# Nanobody variants against a Caulobacterales response regulator

The nanobody covered a surface of this Caulobacterales response regulator where a helix bearing nonpolar and acidic side chains met strand residues and neighbouring loops. All structures and binding outcomes here were computed, and none was measured.

Target sequence: MGWALGRHVLIIEDEALISIEIEALLSDQGFESFDWATSPRQALQCAKDHRPDLITADLRILDGTGLEAVDAILAEMADIPVVFVTANSDMLNGQSQFPVVTKPIMPAQLTAACQRVCQQAGV

Starting nanobody: QVQLVESGGGLVQAGGSLRLSCAASGFTGRVFLMGWYRQAPGKQRELVAAIVFNLFTNYADFVKGRFTISRGNAKNTVYLQMNSLSVEDTAVYYCATAEWLPDFTLEFDYWGQGTQVTVSS

Predicted complex (target, then binder):
Amino acid sequence: MGWALGRHVLIIEDEALISIEIEALLSDQGFESFDWATSPRQALQCAKDHRPDLITADLRILDGTGLEAVDAILAEMADIPVVFVTANSDMLNGQSQFPVVTKPIMPAQLTAACQRVCQQAGV
Amino acid sequence: QVQLVESGGGLVQAGGSLRLSCAASGFTGRVFLMGWYRQAPGKQRELVAAIVFNLFTNYADFVKGRFTISRGNAKNTVYLQMNSLSVEDTAVYYCATAEWLPDFTLEFDYWGQGTQVTVSS
């Protein structure tokens, strides 16, 4: 609980019901502030306006990919924890630098992944 | 004009190490996908390793932890650190890139001229 308290999340997801679900689960963990973005351009602007302490990102979003969004943000604001949340984690068939949570979202899996990356980054 | 320039190949004894480099120019931004292929005489070209930004890496099964792909601080430079080399690793190694990742598949658009790696016993 304390690992999340008072911290800001950027949710990169183009399906509103999924964004609501992620926000609710992370709010239960003590995150107090959220932005939603549906595209790489919007995601970068949100991050510039309010630096996130955690990013959750879908791989497939409007006008691009969550990979493009995360790459752009980390190029400007390094050392932000990331968790990917996607329907098809095996599409890349490789090793991810950050945890990948497969949809449909299992609450314990999302919270464990977020806790792990935030603790590793000293968040 | 897109150019891919490999370097770092050469002759090395079995058990040794080499580091390959590839500088990609002619792109207007960061390239989504960079990778290394190899081709031994009489064999088909095969993927060795690929990297998507600095977020995902993919290795062929024959690598078995011996090679590491990475990208440098320069936007479009990719490296392949090759350790514990054996005679079976002798091949021409090609750098490859793609500017986008349609359907999240490893499809490459541009290729370098290759650099020879020769491992002697």

Each trial was made from and compared with the baseline, the best design up to that point. Substitutions always refer to the nanobody, and numbering is sequential along each chain.

1. D103N/F104L left the nanobody about as likely to bind, by the model. In CDR3, the smaller L104 kept target L59, R60 and T65 and reached D90, but gave up L67, M91 and L92. N103 made a backbone hydrogen bond to target R60. The starting design remained the baseline.

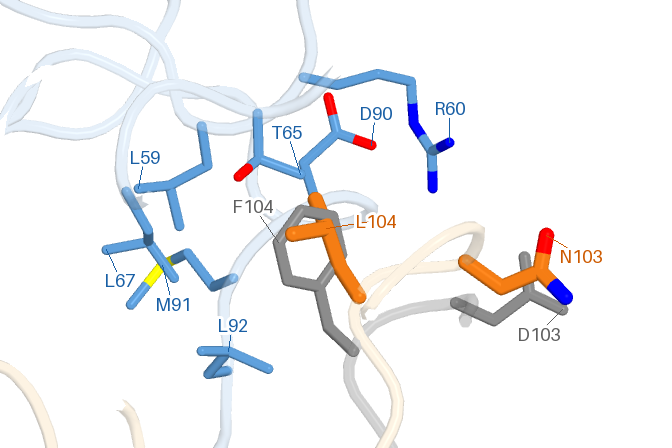
D103N/F104L beside target L59, R60, T65 and D90, with old side chains gray, new ones orange and target residues blue. Only one of the repeated predictions is pictured each time, with dashes for its possible hydrogen bonds; a bond that most other predictions lack is treated as absent in the text.

2. F32A/F104L made binding far more likely in the model and became the baseline. F32 in CDR1 had rested against target E68, whereas alanine made no lasting contact. L104 sat as in trial 1. That comparison suggested a benefit from trimming position 32, but neither substitution was tested alone, and the contacts did not explain the gain.

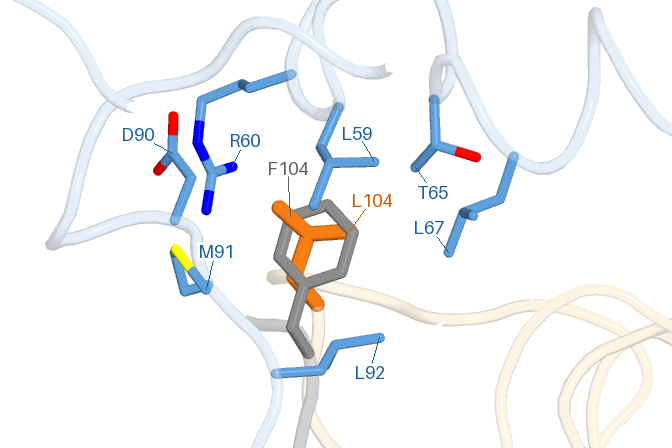
F104L among target L59, R60, T65, L67 and D90.

3. N54I/L55I was less likely to bind, by the model, and was dropped. In CDR2, position 54 only grazed target Q97 before and after. I55 kept leucine's backbone hydrogen bond to target Q97 and its contacts with L67, V70 and F98, adding D71 and F84. No lost contact accounted for the decline.

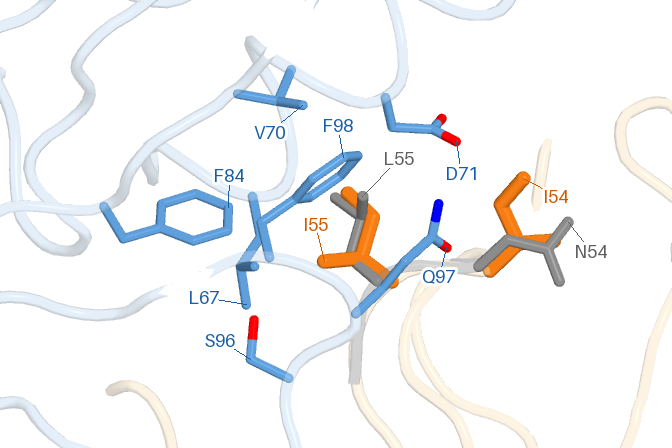
N54I/L55I near target L67, V70, Q97 and F98.

4. F56M/L101Y lowered the predicted likelihood of binding and was set aside. M56 in CDR2 traded target L92 for L59, L67 and F84, while Y101 in CDR3 lost leucine's faint contact with target T65 and L67. Binder V52, W100 and P102 gained contacts, but N58 lost its hydrogen bond to target N93 and L104 left target D90, perhaps reflecting a poorer overall fit.

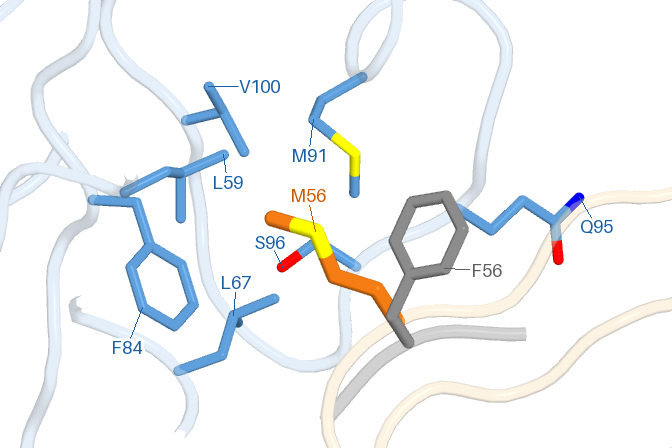
F56M among target L59, L67, F84 and S96.

5. With L55Y/W100K, the modelled chance of binding was essentially unchanged, and the baseline stood. Y55 left target L67, reached L74 and hydrogen-bonded to D71, keeping the backbone bond to Q97. In CDR3, K100 replaced tryptophan's packing against target E68 with a salt bridge. The new polar interactions brought no net advantage.

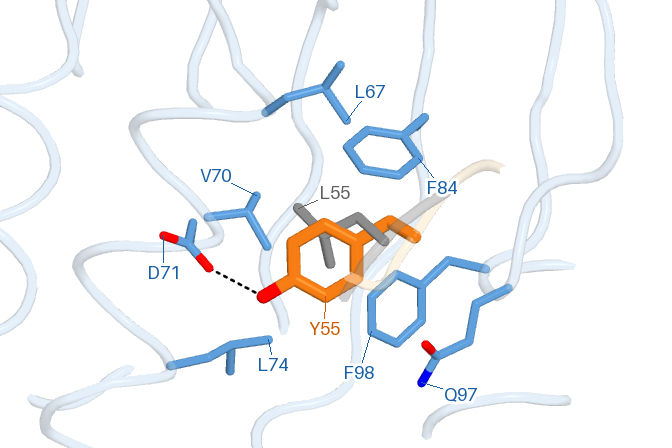
L55Y beside target V70, D71, L74 and F98.

6. F53D/L104W was far less likely to bind, by the model, and was discarded. The variant could not be placed reliably, so its contacts were unknown. F53 in CDR2 had lain against target L67, E68 and D71, where aspartate would plausibly be repelled by the two acids. Tryptophan may also have crowded the site of binder L104.

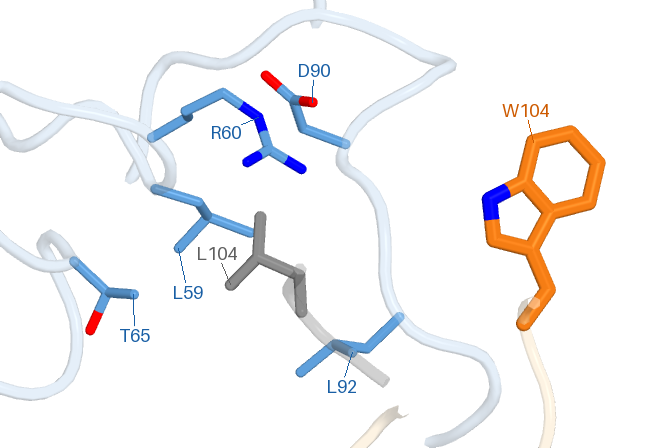
L104W laid onto the baseline's pose, near target L59, R60, T65 and D90.

7. F56W/L101I raised the predicted likelihood of binding and was carried forward. F56 had touched target L92 and S96. The larger W56 kept both, added L59, F84, M91, G94, Q95 and V100, and hydrogen-bonded to the N93 backbone. Binder N58 settled against target N93 and G94, and P102 gained a backbone hydrogen bond to target R60. I101 stayed peripheral, making tryptophan the likelier contributor, although it was not isolated.

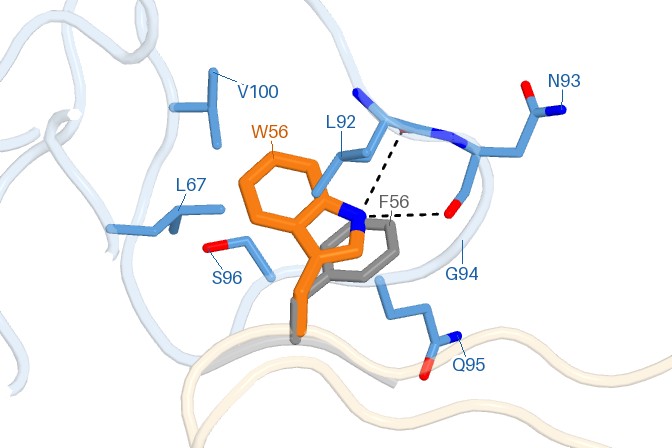
F56W beside target L92, N93, G94, Q95, S96 and V100.

8. After I101F/L104D, the model found binding far less likely, and the pair was dropped. D104 held none of leucine's contacts with target L59, R60, T65 and D90, and F101 only brushed target T65. Binder W56 also lost target F84, and W100 lost target E68. A carboxylate may have been poorly suited to a partly nonpolar site beside target D90.

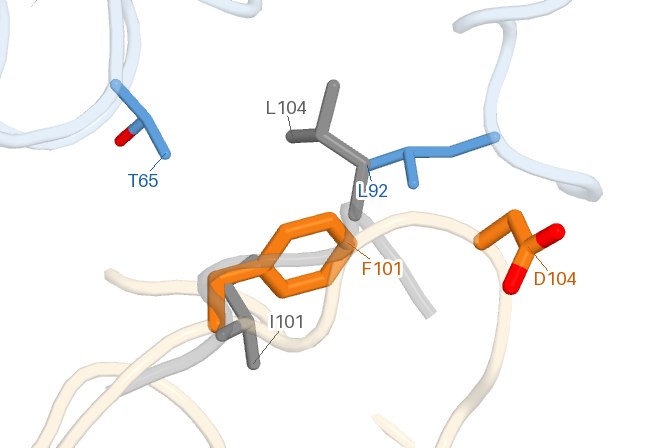
I101F/L104D near target T65 and L92, with the old binder laid onto the new pose.

9. N54S/W56F was predicted to be less likely to bind and was not kept. S54, like asparagine, only skimmed target Q97. F56 retained target L92, Q95 and S96 but lost tryptophan's other contacts, including the hydrogen bond to N93. This supported the inference that the larger ring fitted the site better.

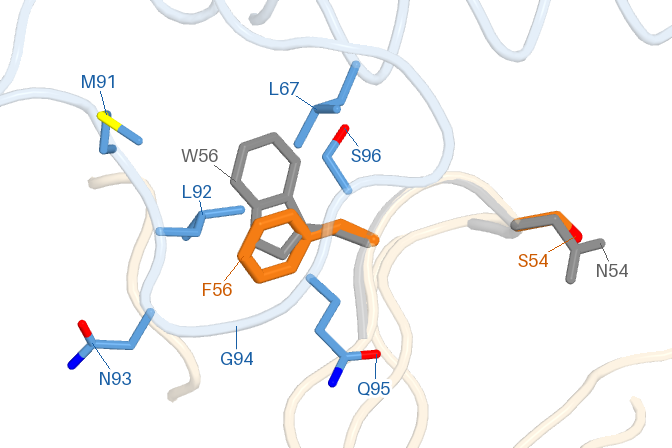
N54S/W56F near target L92, N93, Q95 and S96.

10. R30K/T57I made binding neither more nor less likely in the model, so the baseline stayed. K30 in CDR1 preserved arginine's salt bridge to target D71. I57 in CDR2 kept the hydrogen bond to target Q95, which joined two backbones and so plausibly tolerated a new side chain. Binder N58 lost its bond to target N93 without evident net cost.

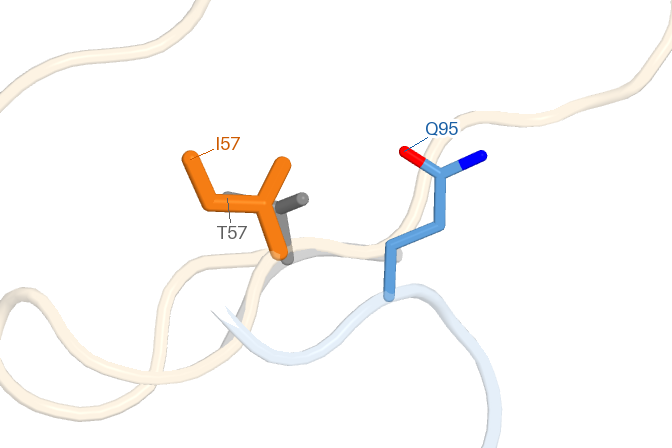
T57I beside target Q95.

11. R30K/F53N left the nanobody far less likely to bind, by the model, and was rejected. No dependable placement emerged. Since R30K had been tolerated in trial 10, suspicion fell on F53N, whose small amide probably could not replace an aromatic face against target L67, E68 and D71.

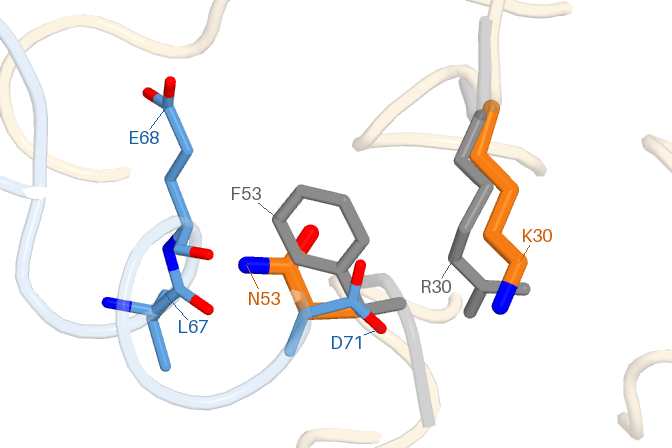
R30K/F53N laid onto the baseline's pose, beside target L67, E68 and D71.

12. W100N/L104H reduced the modelled chance of binding and was set aside. N100 lost tryptophan's contact with target E68. H104 kept target L59 and reached L92 but left R60, T65 and D90, and binder P102 lost its backbone bond to target R60. Both substitutions increased polarity, and either could have loosened the CDR3 fit.

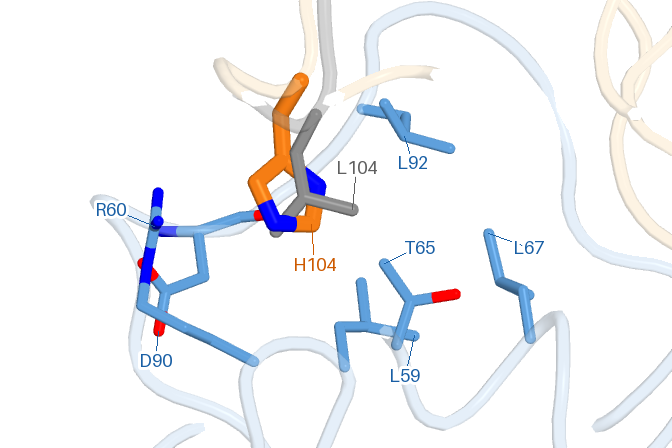
L104H among target L59, R60, T65, D90 and L92.

13. R30H/F53Y was more likely to bind, by the model, and became the baseline. H30 replaced the salt bridge to target D71 with a hydrogen bond, while Y53 covered target L67, E68 and D71 just as phenylalanine had. A ring with a hydroxyl may have suited this partly acidic surface, but the contacts did not show which substitution helped.

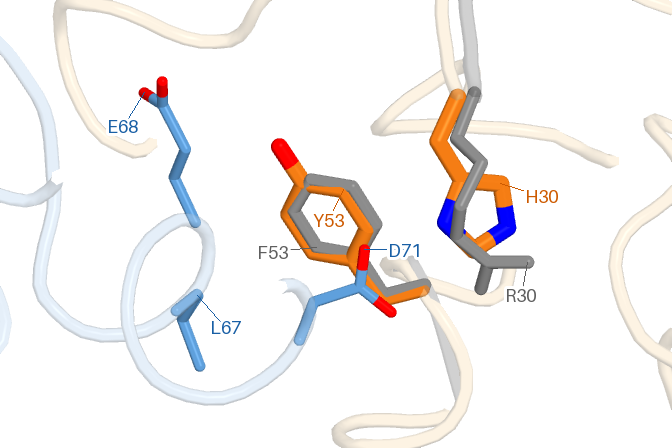
R30H/F53Y beside target L67, E68 and D71.

14. With H30F/L104R, predicted binding became far less likely, and the pair was discarded. The complex had no trustworthy geometry. Phenylalanine could not supply histidine's side-chain hydrogen bond to target D71, and arginine at 104 would have brought positive charge near target R60. Either might have been responsible.

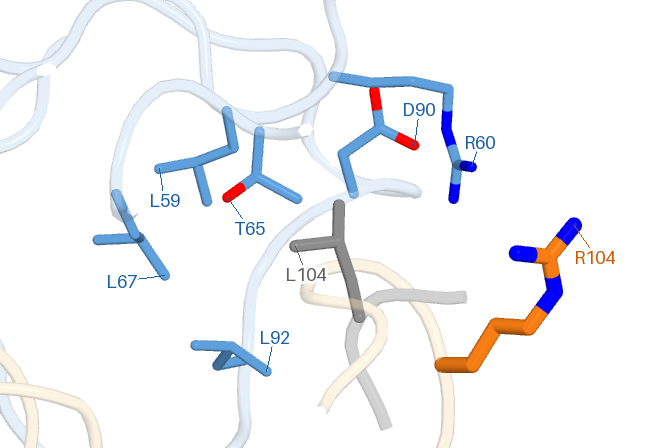
L104R laid onto the baseline's pose, near target L59, R60, T65 and D90.

15. Y53F/W56F was far less likely to bind in the model and was not kept. F53 touched the same target residues as tyrosine. F56 kept target F84, L92 and S96 and gained L67, but lost tryptophan's wider reach and its hydrogen bonds to the L92 and N93 backbones. Binder N58 also lost its packing against target N93 and G94. The decline echoed trial 9, though removing the hydroxyl at 53 may have added to it.

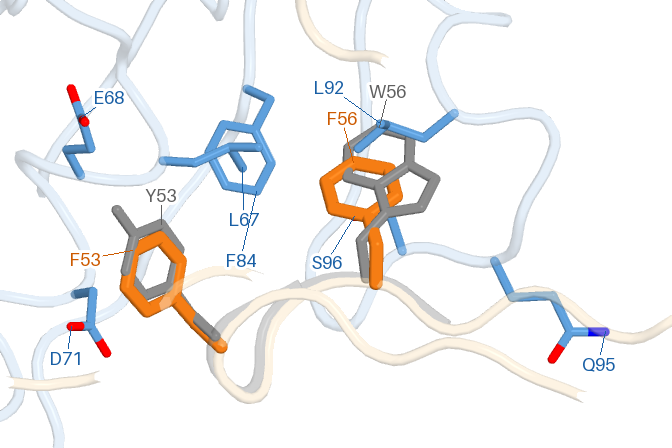
Y53F/W56F among target L67, E68, D71, F84, L92 and S96.

The best design came from trial 13 and carried R30H/F32A/F53Y/F56W/L101I/F104L. By the model, it was far more likely to bind than the start, and its interface was predicted with confidence.

Final nanobody: QVQLVESGGGLVQAGGSLRLSCAASGFTGHVALMGWYRQAPGKQRELVAAIVYNLWTNYADFVKGRFTISRGNAKNTVYLQMNSLSVEDTAVYYCATAEWIPDLTLEFDYWGQGTQVTVSS

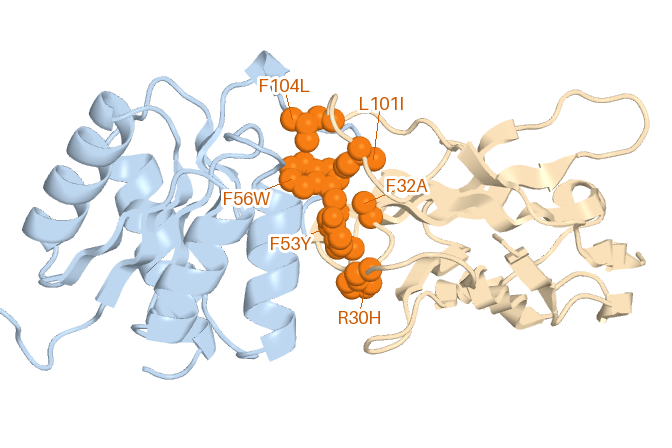
The whole final complex, with the target pale blue, the binder pale orange and side chains that differ from the start as orange spheres.

The predictions favored an interface centred on CDR2, with each preference inferred from paired substitutions. Binder position 53 needed an aromatic ring against target L67, E68 and D71, with tyrosine in the best design. Position 56 did best as tryptophan, which spanned nonpolar residues and hydrogen-bonded to a target loop. Binder L55 lay against target L67, V70 and F98, while L55, T57 and N58 bonded to the backbones of target Q97, Q95 and N93, respectively.

Outside CDR2, the predictions favored a polar partner for target D71 at binder position 30, possibly a small residue at 32, and leucine or phenylalanine at 104 beside target L59, R60 and T65. They disfavored variants with aspartate or asparagine at 53, a side chain smaller than tryptophan at 56, or a charged residue, histidine or tryptophan at 104.